The target was the hydrogenase maturation factor HypA from an Archaeoglobi archaeon.

Target sequence: MHEYSVAYQIYETLKNVISEREDVKRVRKVSLEIGELTMINPEQLEFCFRAIISDDELMSSAELEIEMKKAEVECGRCGRIDEPIMGIFICPKCGGTLKISGGRDLIIKSVDLEVES

Starting antibody Fv, numbered sequentially along each chain: VH: QVQLQQSGAELSKPGASVKMSCKASGYTSRAALMHWIKQRPGQGLEWIGYIMSTPTIYEYNQNFKDKATLTADKSSSTAYMELSSLTSEDSAVYYCARGPIYLDYWGQGTTLTVSS VL: DIQLTQSPSSLAVSAGDNVTMSCKSSQSLLLQFFNRNYLAWYQQKPGQSPKLLIYWASTRNSGVPDRFTGSGSGTDFTLTISRVQVEDLAIYYCHQYLSGVTFGGGTKLEIK

In silico complex, binder last:
């Protein structure tokens, strides 16, 4: 399952980041930004991530917040295209070639930690 | 360290079913999937599927969807695979293997012989 | 539906030789936003279970001698064994874990 492999890499990345600290009591929230062109299903990703973190003492109660980001689509003749393009990257107005930018990234935006006082 | 202990060799007849087990023991620090892999004599490795019991996550190789049924019991740390409608094509060594996605622990294998 | 093709299917070398074997994927195994290749290598000695050697294309598993080196990215991957020893007689498999699970057909290494 693609979402499981992605979720595991997110988990490994977080583990590496928080392993540099000894004062972390738990992870409260992980915020992600996911491009729509990654083809990642956010509900499946969250399900897999929760399975992976379920036996990690620092992360097992963490909330996962996912924001999906659209790609930007331009036609050389018509300018920006705001309509959905389903499987065909041809301008719906003039039939010209579309330029697609963004929407292909996954970013860990923030990690909210509870630390010991 | 994690150890995977598989059930003993099986001798079965065509058309029957067999259920084999894989018990995990030792130190464990994270959730892991239990994979099952088939290896016929002189052949390569063929992935059957994986399962995790809590929460339930599974995936099957399409070629084994109607042949294999994977189950797991979290309380005993044991995974099971049932093979149905056995034929000579099912004669093989079957491994369980554990890991998050790459397989860092392997069982010793269970040899299944299907004879007429 | 990612296919892995290993080559050669077999080779025989003398102890002390250096050997190289290939694993080629039908699709890129590089997940760009993590900069990671989702490929592992396994060693299976006669009569034994497979053993993990390399994961993330180039990371050695604990206890694996440094004469085993994984390299490559995207679709082309290589396992190199420097100064091959008699105990390296085995079949070597690559494995992708990006989407589903696929094993390569294996490369059999024999020592003359």
């Amino acid at each position: 399952m693609h979402e499981y492999s992605v979720a595991y890499q997110i988990y490994e990345t977080l583990k590496n980041v928080i392993s540099e600290r000894e004062d972390v009591k738990r992870v409260r929230k992980v915020s992600l930004e996911i491009g729509e062109l990654t083809m990642i299903n956010p509900e499946q990703l969250e399900f897999c991530f929760r399975a992976i973190i379920s036996d990690d003492e620092l992360m097992s109660s963490a909330e996962l917040e996912i924001e999906m980001k659209k790609a930007e689509v331009e036609c050389g003749r018509c300018g920006r295209i705001d309509e959905p393009i389903m499987g065909i990257f041809i301008c719906p107005k003039c039939g010209g070639t579309l330029k697609i930018s963004g929407g292909r990234d996954l970013i860990i935006k923030s990690v909210d930690l509870e630390v010991e006082s | 360290q994690v150890q995977l202990q598989q059930s003993g060799a099986e001798l079965s007849k065509p058309g029957a079913s067999v259920k084999m087990s894989c018990k995990a023991s030792g130190y464990t620090s994270r959730a892991a999937l239990m994979h099952w892999i088939k290896q016929r004599p002189g052949q390569g490795l063929e992935w059957i599927g994986y399962i995790m019991s809590t929460p339930t996550i599974y995936e099957y190789n399409q070629n084994f969807k109607d042949k294999a049924t994977l189950t797991a019991d979290k309380s005993s740390s044991t995974a099971y695979m049932e093979l149905s409608s056995l034929t000579s094509e099912d004669s093989a060594v079957y491994y369980c293997a554990r890991g998050p996605i790459y397989l860092d622990y392997w069982g010793q294998g269970t040899t299944l012989t299907v004879s007429s | 539906d990612i296919q892995l093709t290993q080559s050669p299917s077999s080779l025989a070398v003398s102890a002390g030789d250096n050997v190289t074997m290939s694993c080629k994927s039908s699709q890129s195994l590089l997940l760009q936003f993590f900069n990671r290749n989702y490929l592992a290598w396994y060693q299976q000695k006669p009569g034994q279970s497979p053993k993990l050697l390399i994961y993330w294309a180039s990371t050695r598993n604990s206890g694996v001698p440094d004469r085993f080196t994984g390299s490559g990215s995207g679709t082309d991957f290589t396992l190199t064994i420097s100064r091959v020893q008699v105990e390296d007689l085995a079949i070597y498999y690559c494995h992708q874990y990006l989407s589903g699970v696929t094993f390569g057909g294996g490369t059999k290494l024999e020592i003359k």

Nothing was measured at the bench: all structures were predicted, and each effect was judged from the modelled interface.

The first variant, heavy-chain P100V, sharply reduced predicted binding. In the starting design, which served as the reference, this CDR-H3 proline lay against target Y8. With valine the complex could not be modelled reliably. A β-branched residue may have been a poor fit for the shape of the loop here.

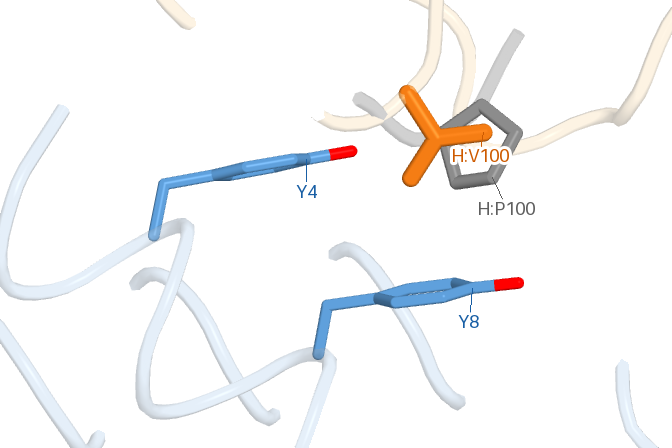
Heavy-chain P100V is shown with target Y4 and Y8, with the old side chain in gray, the new one in orange and the target residues in blue. Throughout, dashed lines are the polar contacts of just the one model drawn; the text follows the consensus of the predictions, so the two can differ.

Light-chain L31I, in CDR-L1, was far inferior by the score. The leucine had only grazed target H2 and V6, and the isoleucine variant had no dependable placement. Such faint contacts did not explain so large a loss, though branching nearer the backbone might have disturbed the loop.

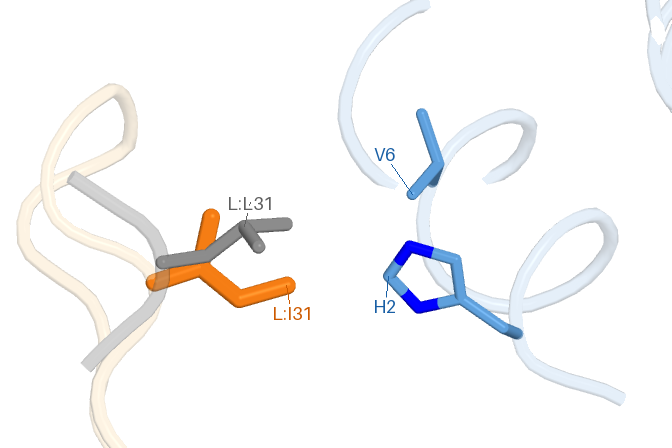
Light-chain L31I is shown with target H2 and V6.

With light-chain L98I, in CDR-L3, predicted binding was essentially unchanged, and the reference stayed as it was. Leucine made a backbone hydrogen bond to target S5, which isoleucine kept while adding another to target H2. Main-chain bonds are available to either isomer, which may be why the exchange mattered little.

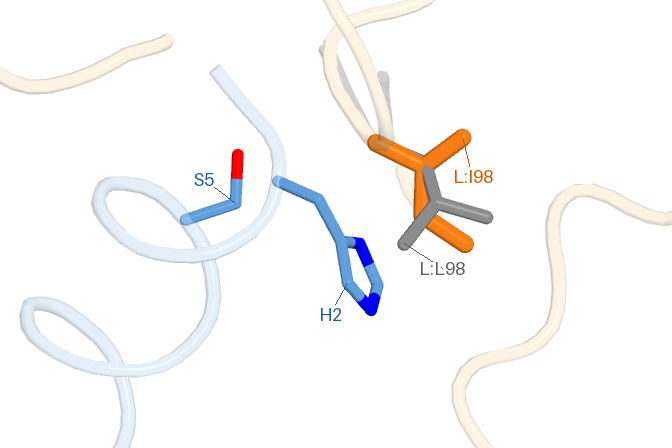
Light-chain L98I is shown with target H2 and S5.

Light-chain R36L was expected to reduce affinity greatly. The CDR-L1 arginine had rested against target Q9, and with leucine the binding mode became uncertain. Leucine offers nothing to a glutamine's amide, so this spot probably needed a polar side chain.

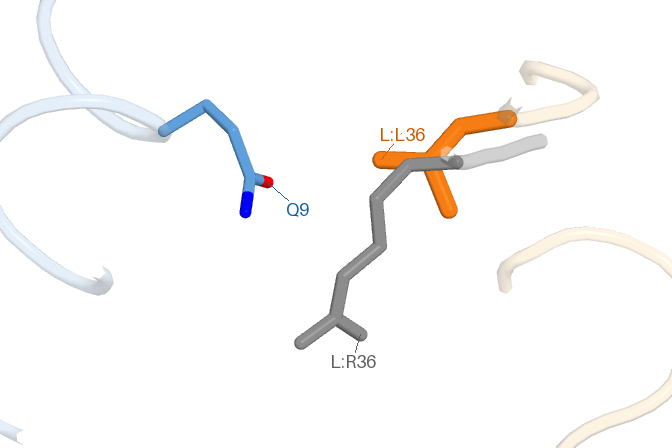
Light-chain R36L is shown with target Q9.

Predicted binding was also reduced by heavy-chain E59M, in CDR-H2. The glutamate had hydrogen-bonded to the backbone of target M1, and the methionine variant gave no trustworthy complex. A thioether is a poor stand-in for a carboxylate, and the likely cost was a polar anchor on the target's N-terminus.

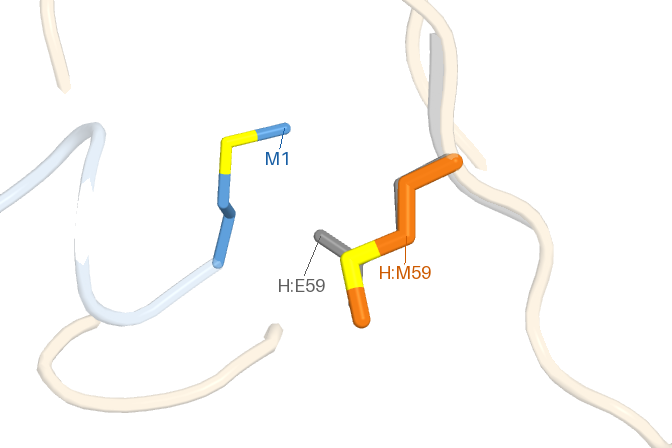
Heavy-chain E59M is shown with target M1.

Combining heavy-chain R30V, P55I and P100V gave a variant far inferior by the score. R30 in CDR-H1 had brushed target Y11 and D55, P55 in CDR-H2 had sat against target F47 and A51, and P100 against target Y8. No reliable arrangement emerged. P100V had been very damaging alone, so little could be concluded about the other two substitutions.

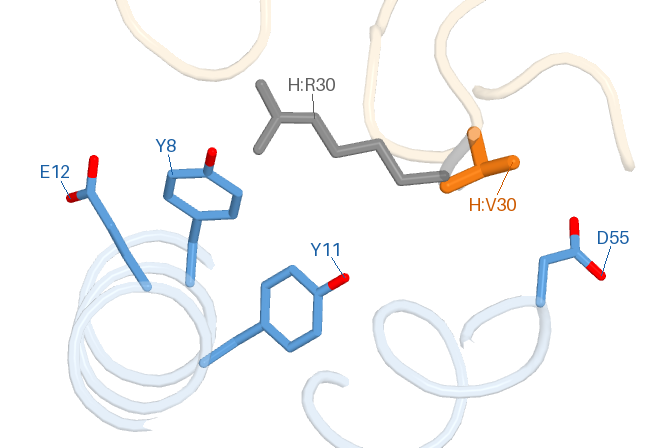
Heavy-chain R30V is shown with target Y8, Y11, E12 and D55.

Light-chain L98Y improved predicted binding and became the reference. Tyrosine kept the backbone hydrogen bond to target S5, added one to target H2, and also lay against that histidine. Isoleucine had made both bonds without benefit, so the aromatic contact was the likelier source of the gain. Elsewhere, heavy-chain P100 gained a backbone hydrogen bond to target Y4, heavy-chain R30 met target D55, and light-chain L31 settled against target V6.

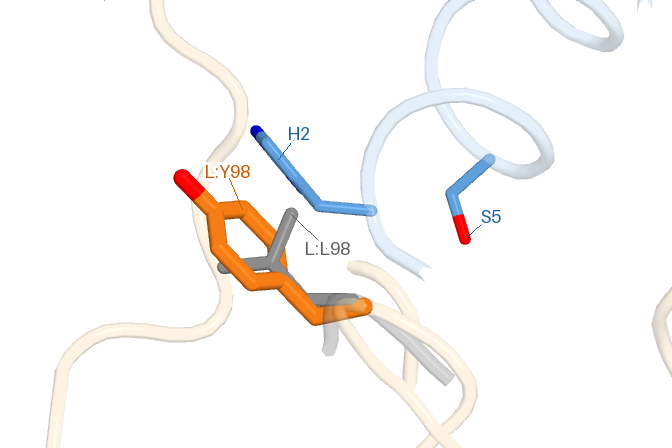
Light-chain L98Y is shown with target H2 and S5.

Heavy-chain I101L together with light-chain R36N left predicted binding about level, and neither was kept. In CDR-H3, leucine retained isoleucine's contacts with target S5 and Y8 and added target Y4. In this reference R36 touched target Q9 and formed a salt bridge with target E12, whereas asparagine simply hydrogen-bonded to Q9. Light-chain Y38 traded its bond to the target S5 backbone for one to Q9, and the heavy-chain P100 bond to target Y4 disappeared. Gains and losses may have cancelled, but the result fitted the idea that polarity mattered more than charge at light-chain position 36.

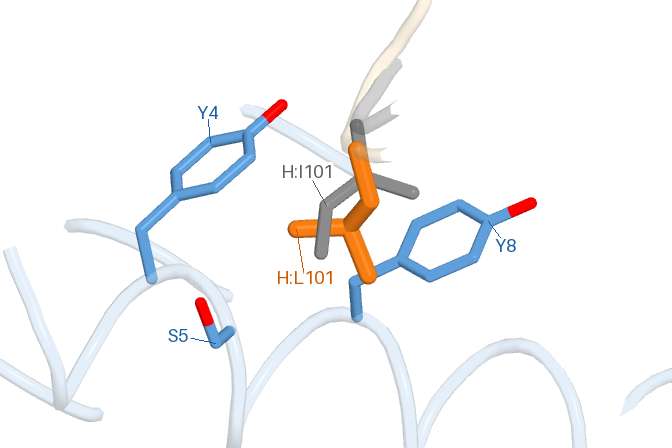
Heavy-chain I101L is shown with target Y4, S5 and Y8.

Light-chain F33W, in CDR-L1, was expected to enhance affinity and was carried forward. Phenylalanine had covered target T38, D105 and L106. Tryptophan held all three, reached target I40 and hydrogen-bonded to the backbone of target R104. The indole plausibly suited this patch by offering both a broader nonpolar face and an NH donor. Light-chain Y38 also gained a hydrogen bond to target Q9, while heavy-chain R30 lost touch with target D55.

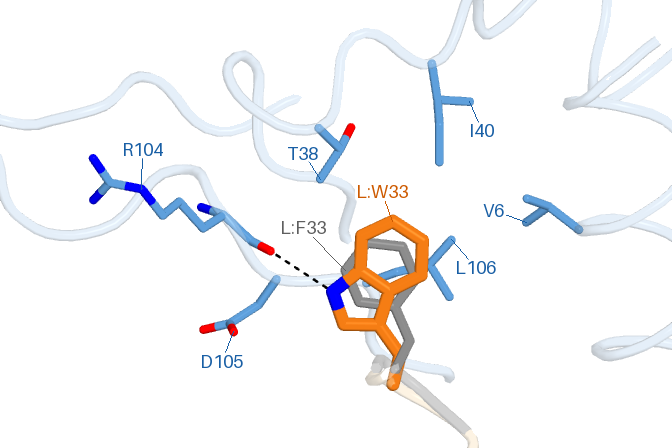
Light-chain F33W is shown with target T38, I40, R104, D105 and L106.

The pairing of heavy-chain T54E with light-chain S99L was inferior by the score. In CDR-H2, threonine had just reached target S54, and glutamate found no stable partner. In CDR-L3, serine had nestled against target H2, which leucine only skimmed. Heavy-chain E59 also lost its packing against target M1, and heavy-chain I101 shifted from target S5 to Y4. An unpaired charge or the looser fit at the histidine could each have been responsible.

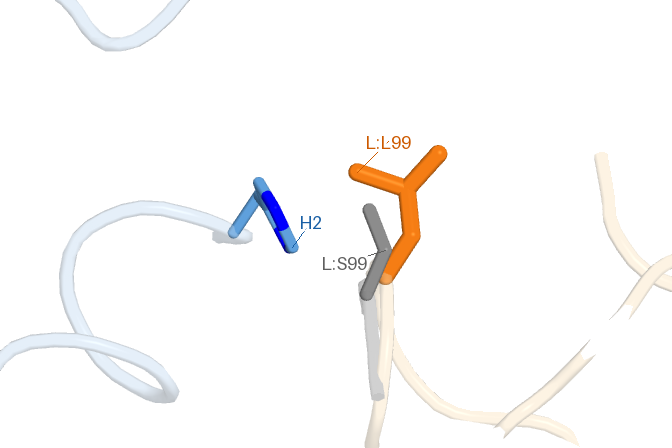
Light-chain S99L is shown with target H2.

Heavy-chain I57L with light-chain S99D was superior by the score, and both entered the reference. The CDR-H2 leucine kept isoleucine's contacts with target Y4 and F47 but gave up target A51. Aspartate stayed against target H2, as serine had, and added a hydrogen bond to its backbone. That bond was an attractive explanation, since a carboxylate pairs well with an exposed backbone NH, but neither substitution was tested alone.

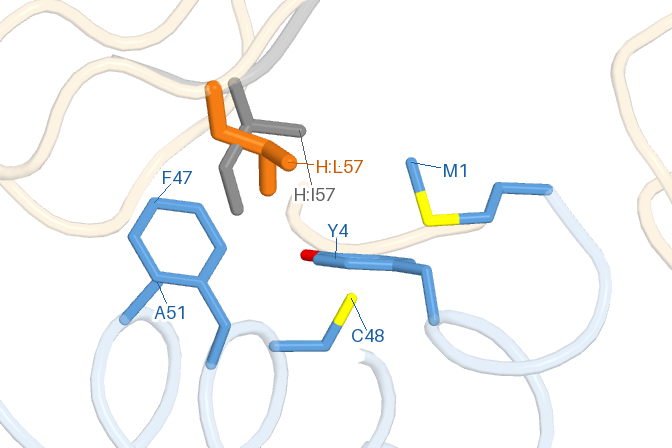
Heavy-chain I57L is shown with target Y4, F47 and A51.

Heavy-chain I101A made no appreciable difference to predicted binding and was not adopted. Isoleucine had leaned on target S5 and Y8, while alanine made no persistent contact. Smaller adjustments may have compensated: heavy-chain L57 reached target A51 and heavy-chain P55 reached target S54, although heavy-chain A31 left target I52. Evidently the model did not depend on bulk at this position.

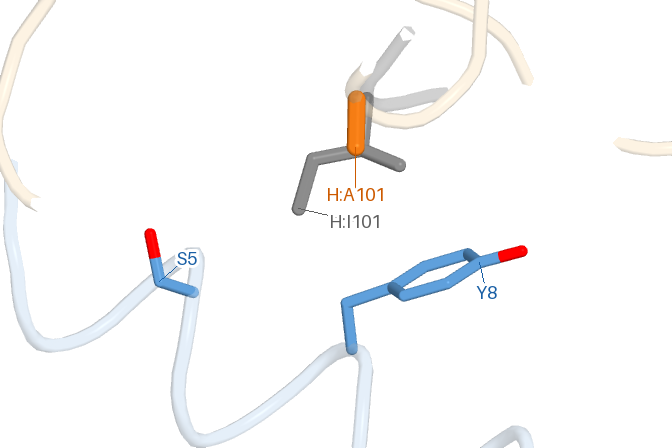
Heavy-chain I101A is shown with target S5 and Y8.

Heavy-chain L33F, in CDR-H1, was expected to reduce affinity. Both side chains contacted target Y4, but with phenylalanine present, heavy-chain L57 lost its own contact with that tyrosine. The larger ring probably crowded a site that two leucines had shared comfortably.

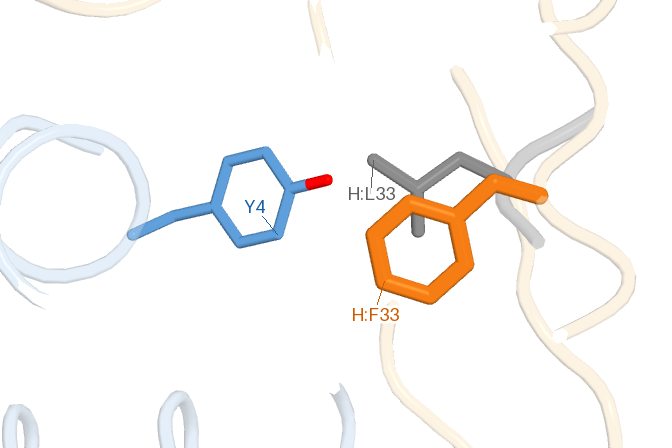
Heavy-chain L33F is shown with target Y4.

With heavy-chain A31P and P100G and light-chain Y97F, predicted binding was improved, and all three joined the reference. The CDR-H1 proline kept alanine's contact with target I52 and added target Y11. Glycine at heavy-chain position 100 gave up target Y8 but preserved the backbone hydrogen bond to target Y4. The CDR-L3 phenylalanine retained tyrosine's backbone bond to target S5 and also came against Y4. Some contacts lapsed, including that of light-chain W56 with target Y8. The added nonpolar contacts may have outweighed these losses, though no single substitution could be credited. Glycine and proline both accommodate turns that valine tends to resist, which could reconcile this result with P100V.

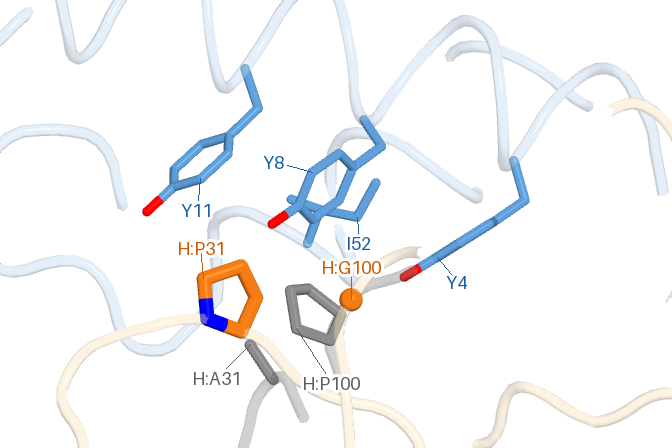
Heavy-chain A31P and P100G are shown with target Y4, Y8, Y11 and I52, with the old binder laid onto the new pose.

Light-chain G100D, in CDR-L3, left predicted binding much as it was and was not retained. Glycine and aspartate alike made only glancing contact with target M1, so the added carboxylate apparently found no useful partner.

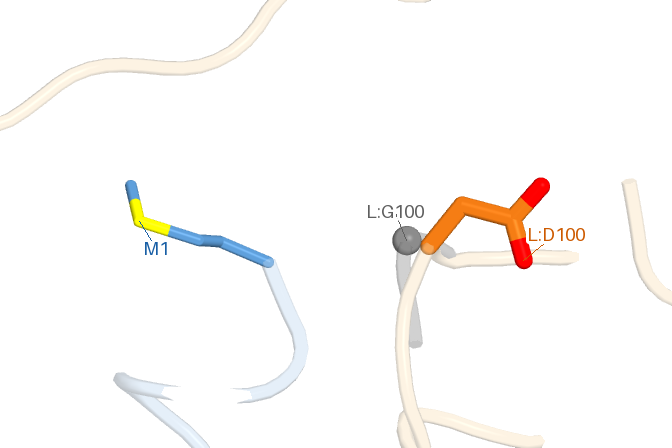
Light-chain G100D is shown with target M1.

The best design overall therefore carried heavy-chain A31P, I57L and P100G with light-chain F33W, Y97F, Y98 in place of L98, and S99D. It was far superior to the start by the score, and its interface was predicted with confidence.

Final design: VH: QVQLQQSGAELSKPGASVKMSCKASGYTSRPALMHWIKQRPGQGLEWIGYIMSTPTLYEYNQNFKDKATLTADKSSSTAYMELSSLTSEDSAVYYCARGGIYLDYWGQGTTLTVSS VL: DIQLTQSPSSLAVSAGDNVTMSCKSSQSLLLQWFNRNYLAWYQQKPGQSPKLLIYWASTRNSGVPDRFTGSGSGTDFTLTISRVQVEDLAIYYCHQFYDGVTFGGGTKLEIK

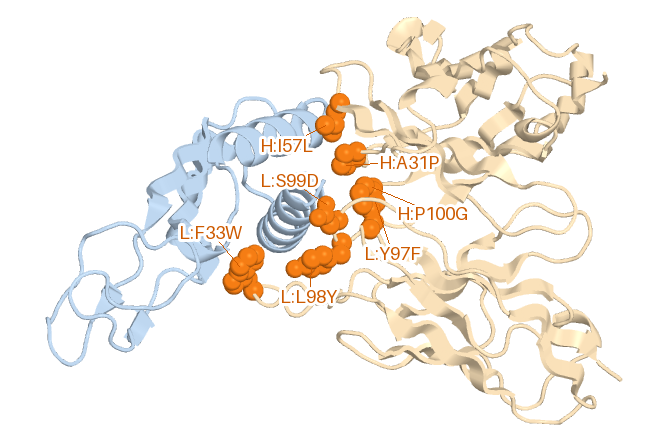
The whole final complex is shown with the target in pale blue, the binder in pale orange and the side chains that differ from the start as orange spheres.

Taken together, the predictions favored a binder that gripped the target's N-terminus and first helix. At target M1 and H2, they favored hydrogen-bond acceptors for the backbone, supplied by heavy-chain E59 and light-chain D99, with the aromatic light-chain Y98 against the histidine. Target Y4 was best served by a close nonpolar surround of heavy-chain L33 and L57 and light-chain F97, with main-chain bonds from CDR-H3 to Y4 and from CDR-L3 to target S5. Target Q9 and E12 suited polar partners, provided by light-chain R36 and, for Q9, Y38. On the flanks, the models preferred light-chain W33 over target T38, I40 and R104 to L106, and accommodated compact heavy-chain prolines at 31 and 55 against target Y11, I52 and A51.

The predictions argued against hydrophobic replacements for heavy-chain E59 or light-chain R36, β-branching at heavy-chain 100 or light-chain 31, and an aromatic ring at heavy-chain 33. Heavy-chain 101 and light-chain 100 appeared tolerant, with little to gain from the substitutions tried.